The target is a thioredoxin from Eubacteriales, a small protein that exchanges disulfide bonds with other proteins. The site takes in its active-site motif and the neighboring loops and helices, and the binder is a nanobody.

Target sequence: MISVITGETFENEVIKSKEPVLVDFFATWCGPCKMVGPVLEKLSDDYSGKVKFTKLDIDKAEQLAIKHNVFSVPSMLIFKNGEEVGRIVGALPPTEISKKIDELI

Starting nanobody: QVQLVESGGGLVQAGGSLRLSCAASGFTVSDARNGWYRQAPGKEREFVAAITPGDGPTYYADSVKGRFTISRDNAKNTVYLQMNSLKPEDTAVYYCAVMLAESSDEGEALYYWGQGTQVTVSS

Computed backbone of the complex, before any changes:
Amino acid sequence: MISVITGETFENEVIKSKEPVLVDFFATWCGPCKMVGPVLEKLSDDYSGKVKFTKLDIDKAEQLAIKHNVFSVPSMLIFKNGEEVGRIVGALPPTEISKKIDELI
Amino acid sequence: QVQLVESGGGLVQAGGSLRLSCAASGFTVSDARNGWYRQAPGKEREFVAAITPGDGPTYYADSVKGRFTISRDNAKNTVYLQMNSLKPEDTAVYYCAVMLAESSDEGEALYYWGQGTQVTVSS
């Protein structure tokens, strides 16, 4: 299950989280974003209790996306202890996404 | 190759109006998310306005709502920012930017940026 977050909930859901958080920065009109969505839903089950999966619509949080240097979508930013430890850019295959997550947590 | 060329900036008195233009080539503006951003000296770049692909919604920063309007002219492949009721705090370099919905085989929609146009609002 992937939680939908906003600019208002980002601090509490991501920065203050005790567990690592993946934030999928996406847009509803973005073809690659629609392709990766189902992949992330499945992966969220595999990482239950290890990584919290969230998503954020860049059109509804424009300034937050700029602040975090999100210059393409989808961009999956991984936070650990309130700090970005890495990111995954583009609609990659599940195995590539899992590999990057495992390297960063 | 994607190119964005801004024009229409300049010096204007407070309360005045300007219309910025962003002439696009290498893509069709109606297939893209088009946006305007600005950066004043010593400040971070900030979001101003965006228009989503097709007939999708527009978005505005709170500081410009009611004063600025983003639009596009598909025949001219150009995006506009109509700026009314200008204030000295609107002084900045204004950039147009675009994200293409289906921009690459690597599965991402990338930002492409123009070079910017200066807007100076005198009191």

All structures and binding effects described here are computed, and none has been measured. Numbering runs sequentially along each chain and follows no antibody scheme.

At the start, the nanobody's CDR3 forms backbone hydrogen bonds with target Phe71, Val73 and Ala91. CDR1 and CDR2 meet target Trp29 and the acidic patch of Asp59 and Glu62, while the framework rests against target Glu62, Gln63 and Ile66. Each trial makes substitutions in the template, the best nanobody so far.

Trial 1 changes Thr52 to Tyr and Gly107 to Lys. Thr52 lies against target Trp29, and Gly107 bonds to the backbone of target Ala91. The pair is predicted to be severely damaging. No reliable binding arrangement emerges, so neither substitution can be singled out.

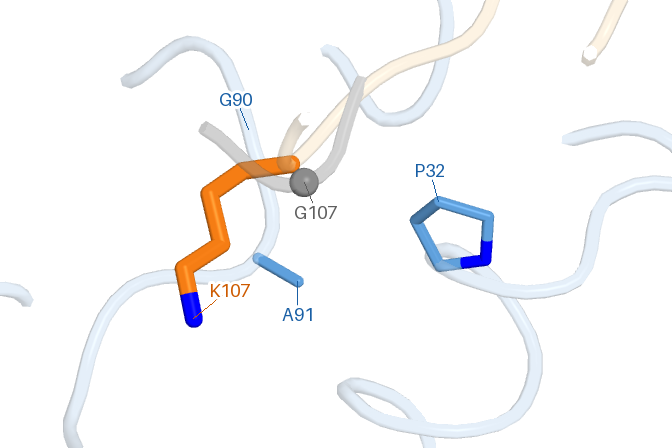
Gly107 to Lys near target Pro32, Gly90 and Ala91, with the old residue gray, the new one orange and the target blue. Dashes in these pictures mark polar contacts in a single prediction; only those that persist from model to model count as bonds in the text.

Trial 2 changes Pro53 to Trp and Glu102 to Asn. Pro53 rests on target Trp29, while Glu102 only grazes target Gly31. The variant ranks far worse and cannot be placed with confidence. A bulky indole may crowd Trp29, though that substitution is not tested alone.

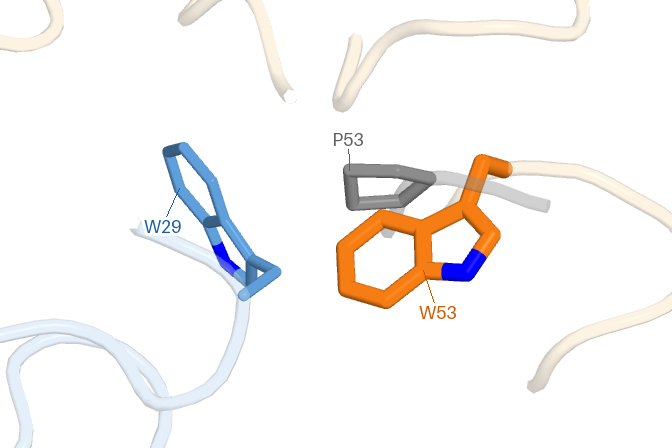
Pro53 to Trp beside target Trp29.

Trial 3 changes Met99 to Arg, where the methionine nestles among target Trp29, Ile58, Ser72 and Val73. Predicted affinity decreases sharply, and the modelled complex becomes uncertain. This largely nonpolar hollow probably cannot compensate for burying a charge.

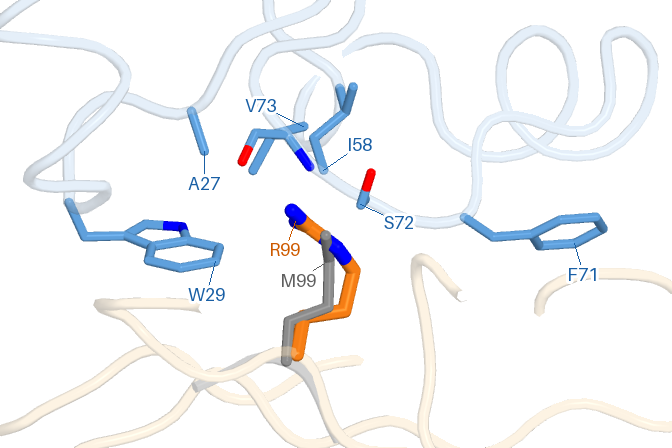
Met99 to Arg, overlaid on the template's pose, among target Trp29, Ile58, Ser72 and Val73.

Trial 4 changes Thr52 to Ile and Glu102 to Gln, replacing residues that touch target Trp29 and, faintly, Gly31. Both together are predicted to be tolerated, and the template stays. Ile52 reaches target Trp29 and Asp59, while Gln102 has no lasting contact. The threonine hydroxyl appears dispensable.

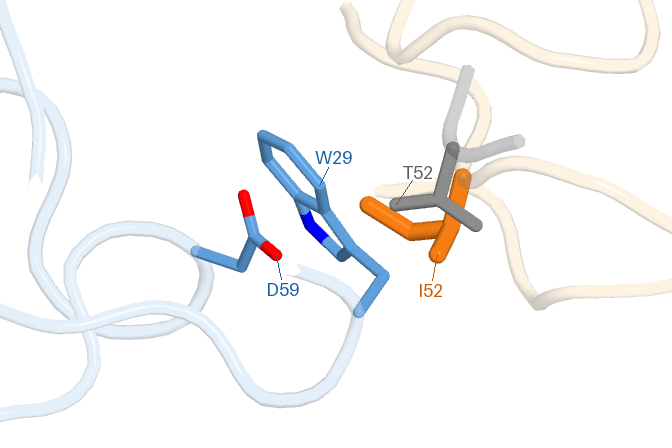
Thr52 to Ile beside target Trp29 and Asp59.

Trial 5 changes Tyr59 to Ser, removing a CDR2 ring that leans on target Asp59. The ranking hardly moves, so the tyrosine stays. Ser59 hydrogen-bonds to target Glu62, binder Trp113 meets target Phe71, and binder Thr52 leaves target Trp29. These gains and losses may cancel.

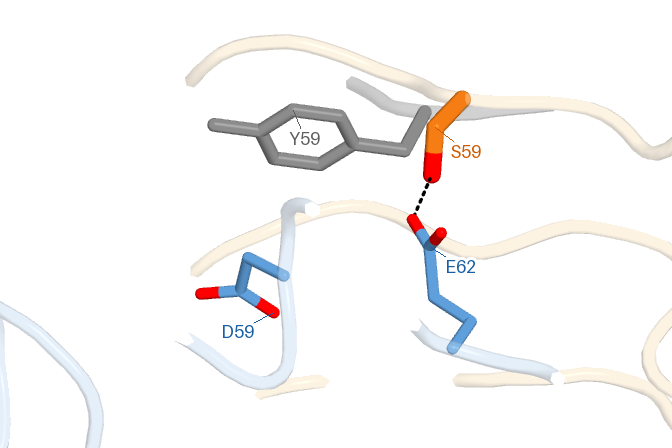
Tyr59 to Ser facing target Asp59 and Glu62.

Trial 6 changes Met99 to Leu and Ala109 to Tyr. Met99 occupies the hollow beside target Trp29, and Ala109 offers only a backbone bond to target Val73. The combination is predicted to improve binding and becomes the template. Tyr109 keeps that bond and spreads over target Trp29, Cys30, Pro32 and Val73. Leu99 retains Trp29 and Val73, while binder Glu108 and Leu110 ease away from target Ser72. Covering the nonpolar active-site surface with a ring plausibly outweighs the lost packing, although the leucine may contribute.

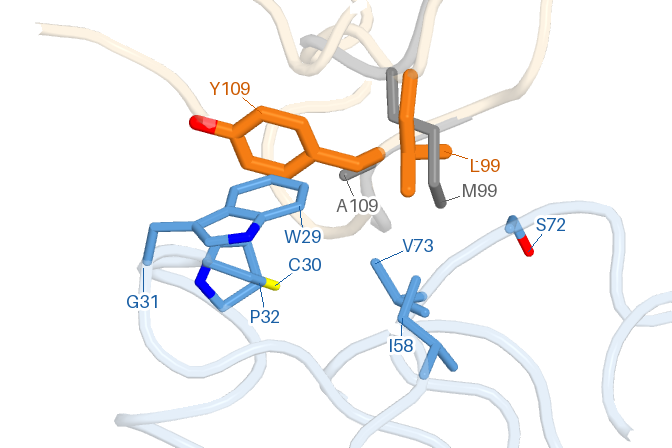
Ala109 to Tyr and Met99 to Leu around target Trp29, Cys30, Pro32 and Val73.

Trial 7 changes Glu106 to Ile and Gly107 to Ile. Glu106 brushes target Pro32, and Gly107 makes its backbone bond to target Ala91. Predicted affinity is essentially unchanged, and neither is kept. Ile106 settles against Pro32 without evident benefit. Ile107 preserves the bond, which therefore does not seem to require glycine.

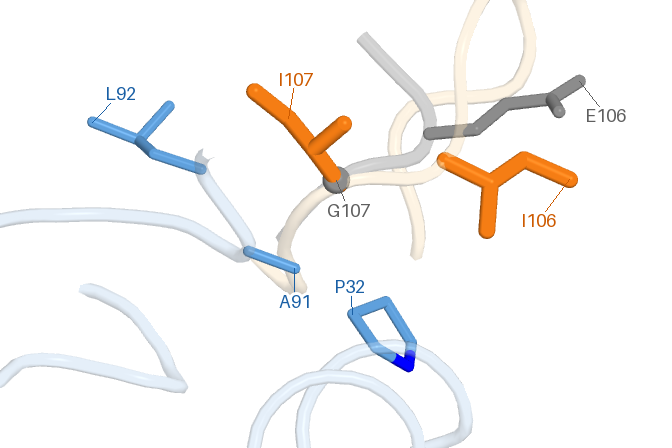
Gly107 to Ile and Glu106 to Ile near target Pro32, Ala91 and Leu92.

Trial 8 changes Glu108 to Met. The glutamate sits loosely among target Pro32, Ser72, Val73, Pro74, Val89 and Gly90. This substitution is predicted to be advantageous and is carried forward. Met108 lies against target Val89, and a flexible, uncharged chain likely suits these mostly nonpolar surroundings better than a carboxylate.

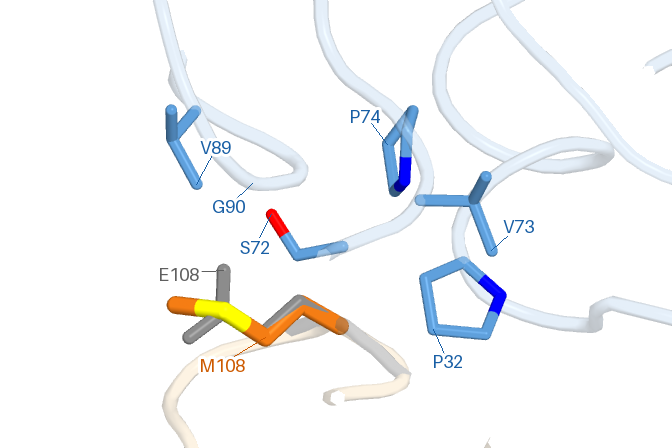
Glu108 to Met among target Pro32, Ser72, Pro74, Val89 and Gly90.

Trial 9 changes Pro53 to Met and Tyr111 to Ile. Pro53 touches target Trp29, while Tyr111 hydrogen-bonds to target Glu62 and meets target Phe71 through both packing and a backbone bond. The variant ranks worse and is dropped. The new residues keep the Trp29 and Phe71 contacts, but the Glu62 bond disappears. Binder Tyr37 and Leu99 also lose contact with target Glu62 and Val73, respectively. Either the proline's rigidity or the tyrosine's reach may matter.

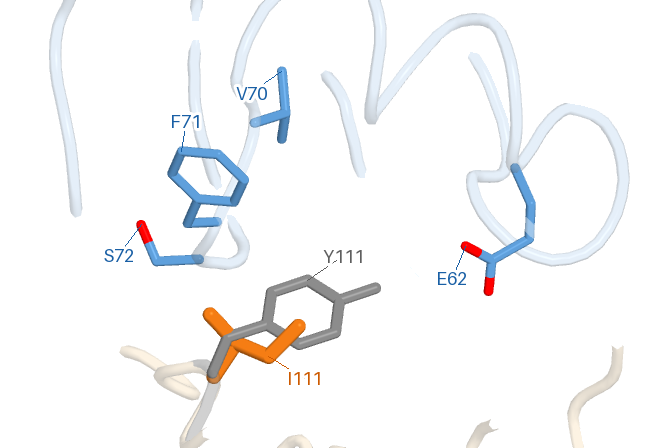
Tyr111 to Ile near target Glu62, Val70, Phe71 and Ser72.

Trial 10 changes Tyr59 to Gln, again where the ring meets target Asp59. The substitution is predicted to be harmless but offers no gain, so the template stands. Gln59 maintains that contact, suggesting that a ring is unnecessary. Binder Tyr37 and Tyr111 let go of target Glu62 at little apparent cost.

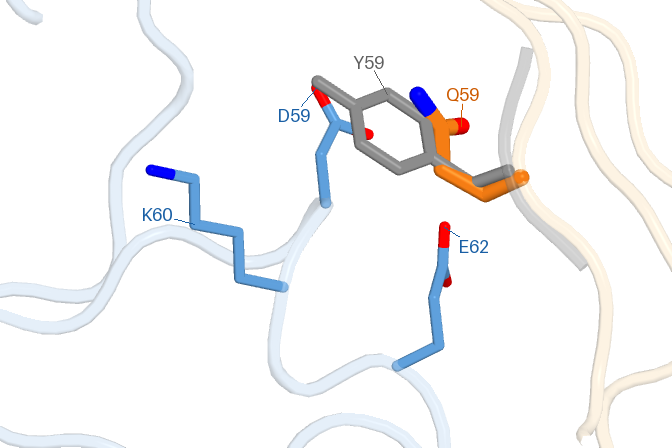
Tyr59 to Gln facing target Asp59, Lys60 and Glu62.

Trial 11 changes Thr52 to Val and Leu110 to Val. Thr52 adjoins target Trp29, and Leu110 skims target Phe71 and Ser72. The result ranks level with the template and is not adopted. Each valine reproduces its predecessor's contacts, as suits such conservative replacements, although binder Met108 slips off target Val89.

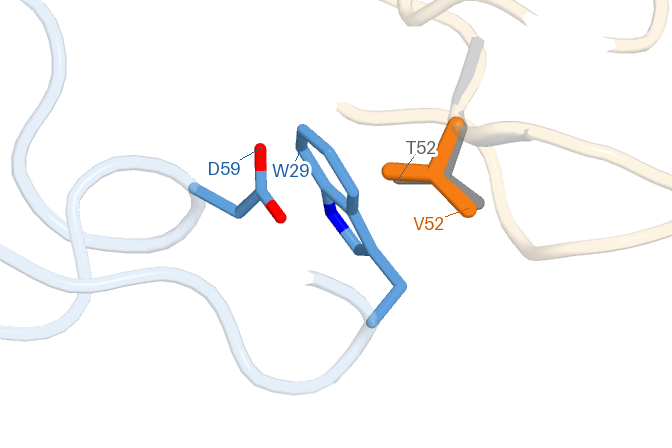
Thr52 to Val beside target Trp29 and Asp59.

Trial 12 changes Met108 to Leu and Tyr109 to Ala. Met108 touches target Val89, and Tyr109 covers target Trp29, Cys30, Pro32 and Val73. Together they are predicted to impair binding greatly. Leu108 shifts to target Gly90, Ala109 keeps only the backbone bond, and binder Tyr37 and Tyr111 lose target Glu62. Read alongside trial 6, the missing ring is the likeliest cause, though neither trial isolates it.

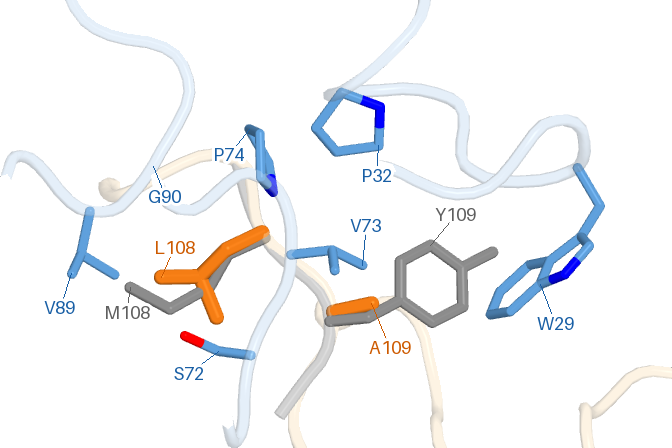
Tyr109 to Ala and Met108 to Leu near target Trp29, Pro32, Val73, Val89 and Gly90.

Trial 13 changes Thr28 to Ser and Arg33 to Ala in CDR1. Thr28 has no consistent partner, whereas Arg33 lies on target Trp29 and forms salt bridges with target Asp59 and Glu62. A steep decrease in predicted affinity follows, with no dependable model of the complex. Losing the arginine is the more plausible explanation, since alanine can neither cover the indole nor balance the acids.

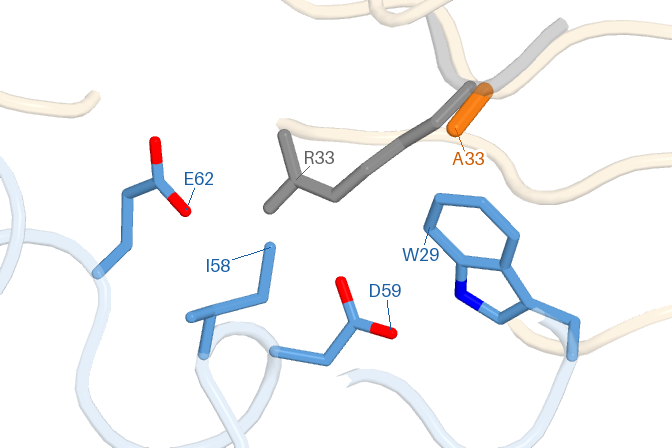
Arg33 to Ala, overlaid on the template's pose, near target Trp29, Ile58, Asp59 and Glu62.

Trial 14 changes Ala101 to Leu, at a CDR3 position with no stable hold on the target. The substitution is predicted to be helpful and joins the template. Leu101 reaches target Pro32, probably burying nonpolar surface that alanine is too short to cover. The gain comes even though binder Met108 loses target Val89.

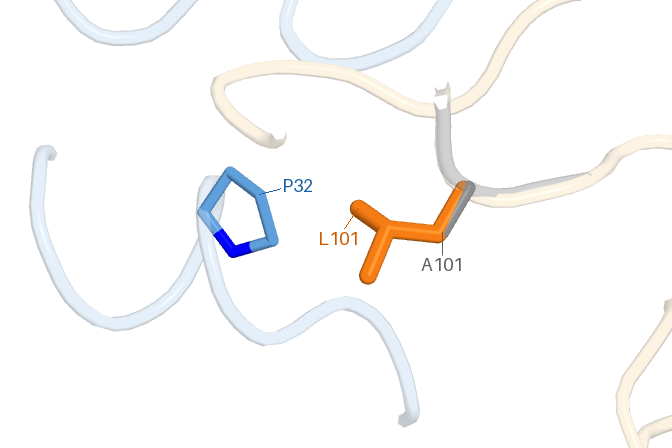
Ala101 to Leu beside target Pro32.

Trial 15 changes Tyr59 to Asp and Leu101 to Phe, replacing residues that rest on target Asp59 and Pro32, respectively. The pair is predicted to be harmful and is set aside. Phe101 still meets Pro32 and binder Met108 regains target Val89, but the new aspartate sits close to target Glu62. Charge repulsion would fit the tolerance of neutral serine and glutamine here, although the larger phenylalanine may share the blame.

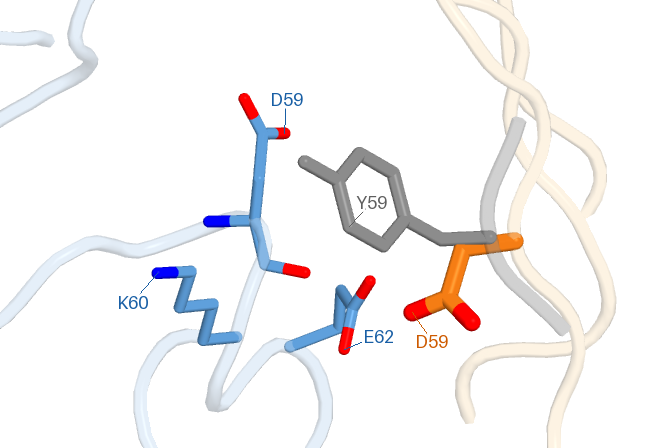
Tyr59 to Asp facing target Asp59, Lys60 and Glu62.

Trial 16 changes Gly107 to Asn and Leu110 to Thr. Gly107 holds the backbone of target Ala91, and Leu110 makes only glancing contact with target Phe71 and Ser72. Predicted affinity increases, and both are kept. Asn107 retains the backbone bond and adds packing against Ala91, Thr110 hydrogen-bonds to Ser72, and binder Met108 settles on target Gly90. Either substitution could account for the gain by fitting CDR3 more closely to these loops.

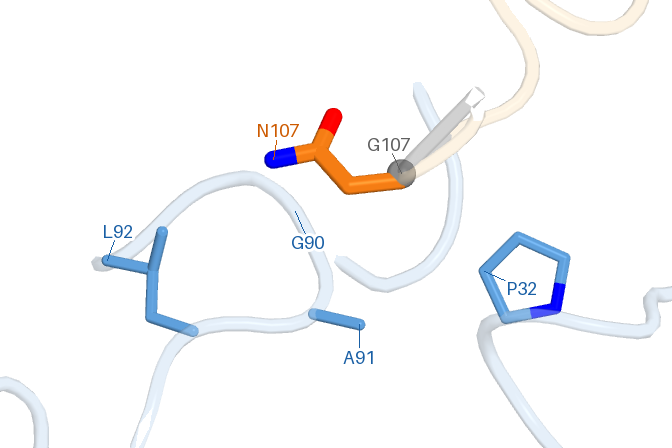
Gly107 to Asn near target Pro32, Gly90, Ala91 and Leu92.

The best design overall comes from trial 16 and carries Met99 to Leu, Ala101 to Leu, Gly107 to Asn, Glu108 to Met, Ala109 to Tyr and Leu110 to Thr, all in CDR3. It ranks far better than the start, and its interface is predicted with confidence.

Final nanobody: QVQLVESGGGLVQAGGSLRLSCAASGFTVSDARNGWYRQAPGKEREFVAAITPGDGPTYYADSVKGRFTISRDNAKNTVYLQMNSLKPEDTAVYYCAVLLLESSDENMYTYYWGQGTQVTVSS

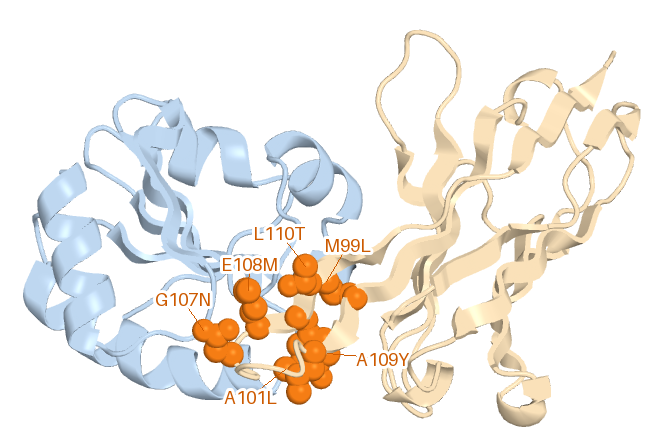
The final complex, with the target pale blue, the nanobody pale orange and the substituted side chains as orange spheres.

For this target, the predictions favor a CDR3 whose backbone at positions 107, 109 and 111 pairs with target Ala91, Val73 and Phe71, and whose side chains cover the nonpolar surface nearby. The clearest support, from single substitutions, is for methionine over glutamate at binder position 108 and for leucine at 101 against target Pro32. Paired substitutions support tyrosine at 109 over the active site with leucine at 99, and asparagine at 107 with a small hydrogen-bonding threonine at 110. They also argue for keeping binder Arg33 between target Trp29 and the acidic patch and, less firmly, for keeping binder Pro53 and Tyr111. Binder position 52 accepts threonine, valine or isoleucine, and 59 accepts tyrosine, serine or glutamine. The framework contacts of Tyr37, Arg45 and Phe47 are present in the final model but remain untested.

The predictions disfavor arginine at binder position 99 and, on the evidence of paired substitutions, large rings at 52 or 53, lysine at 107, an acid at 59, and trimming Arg33 or Tyr109 to alanine.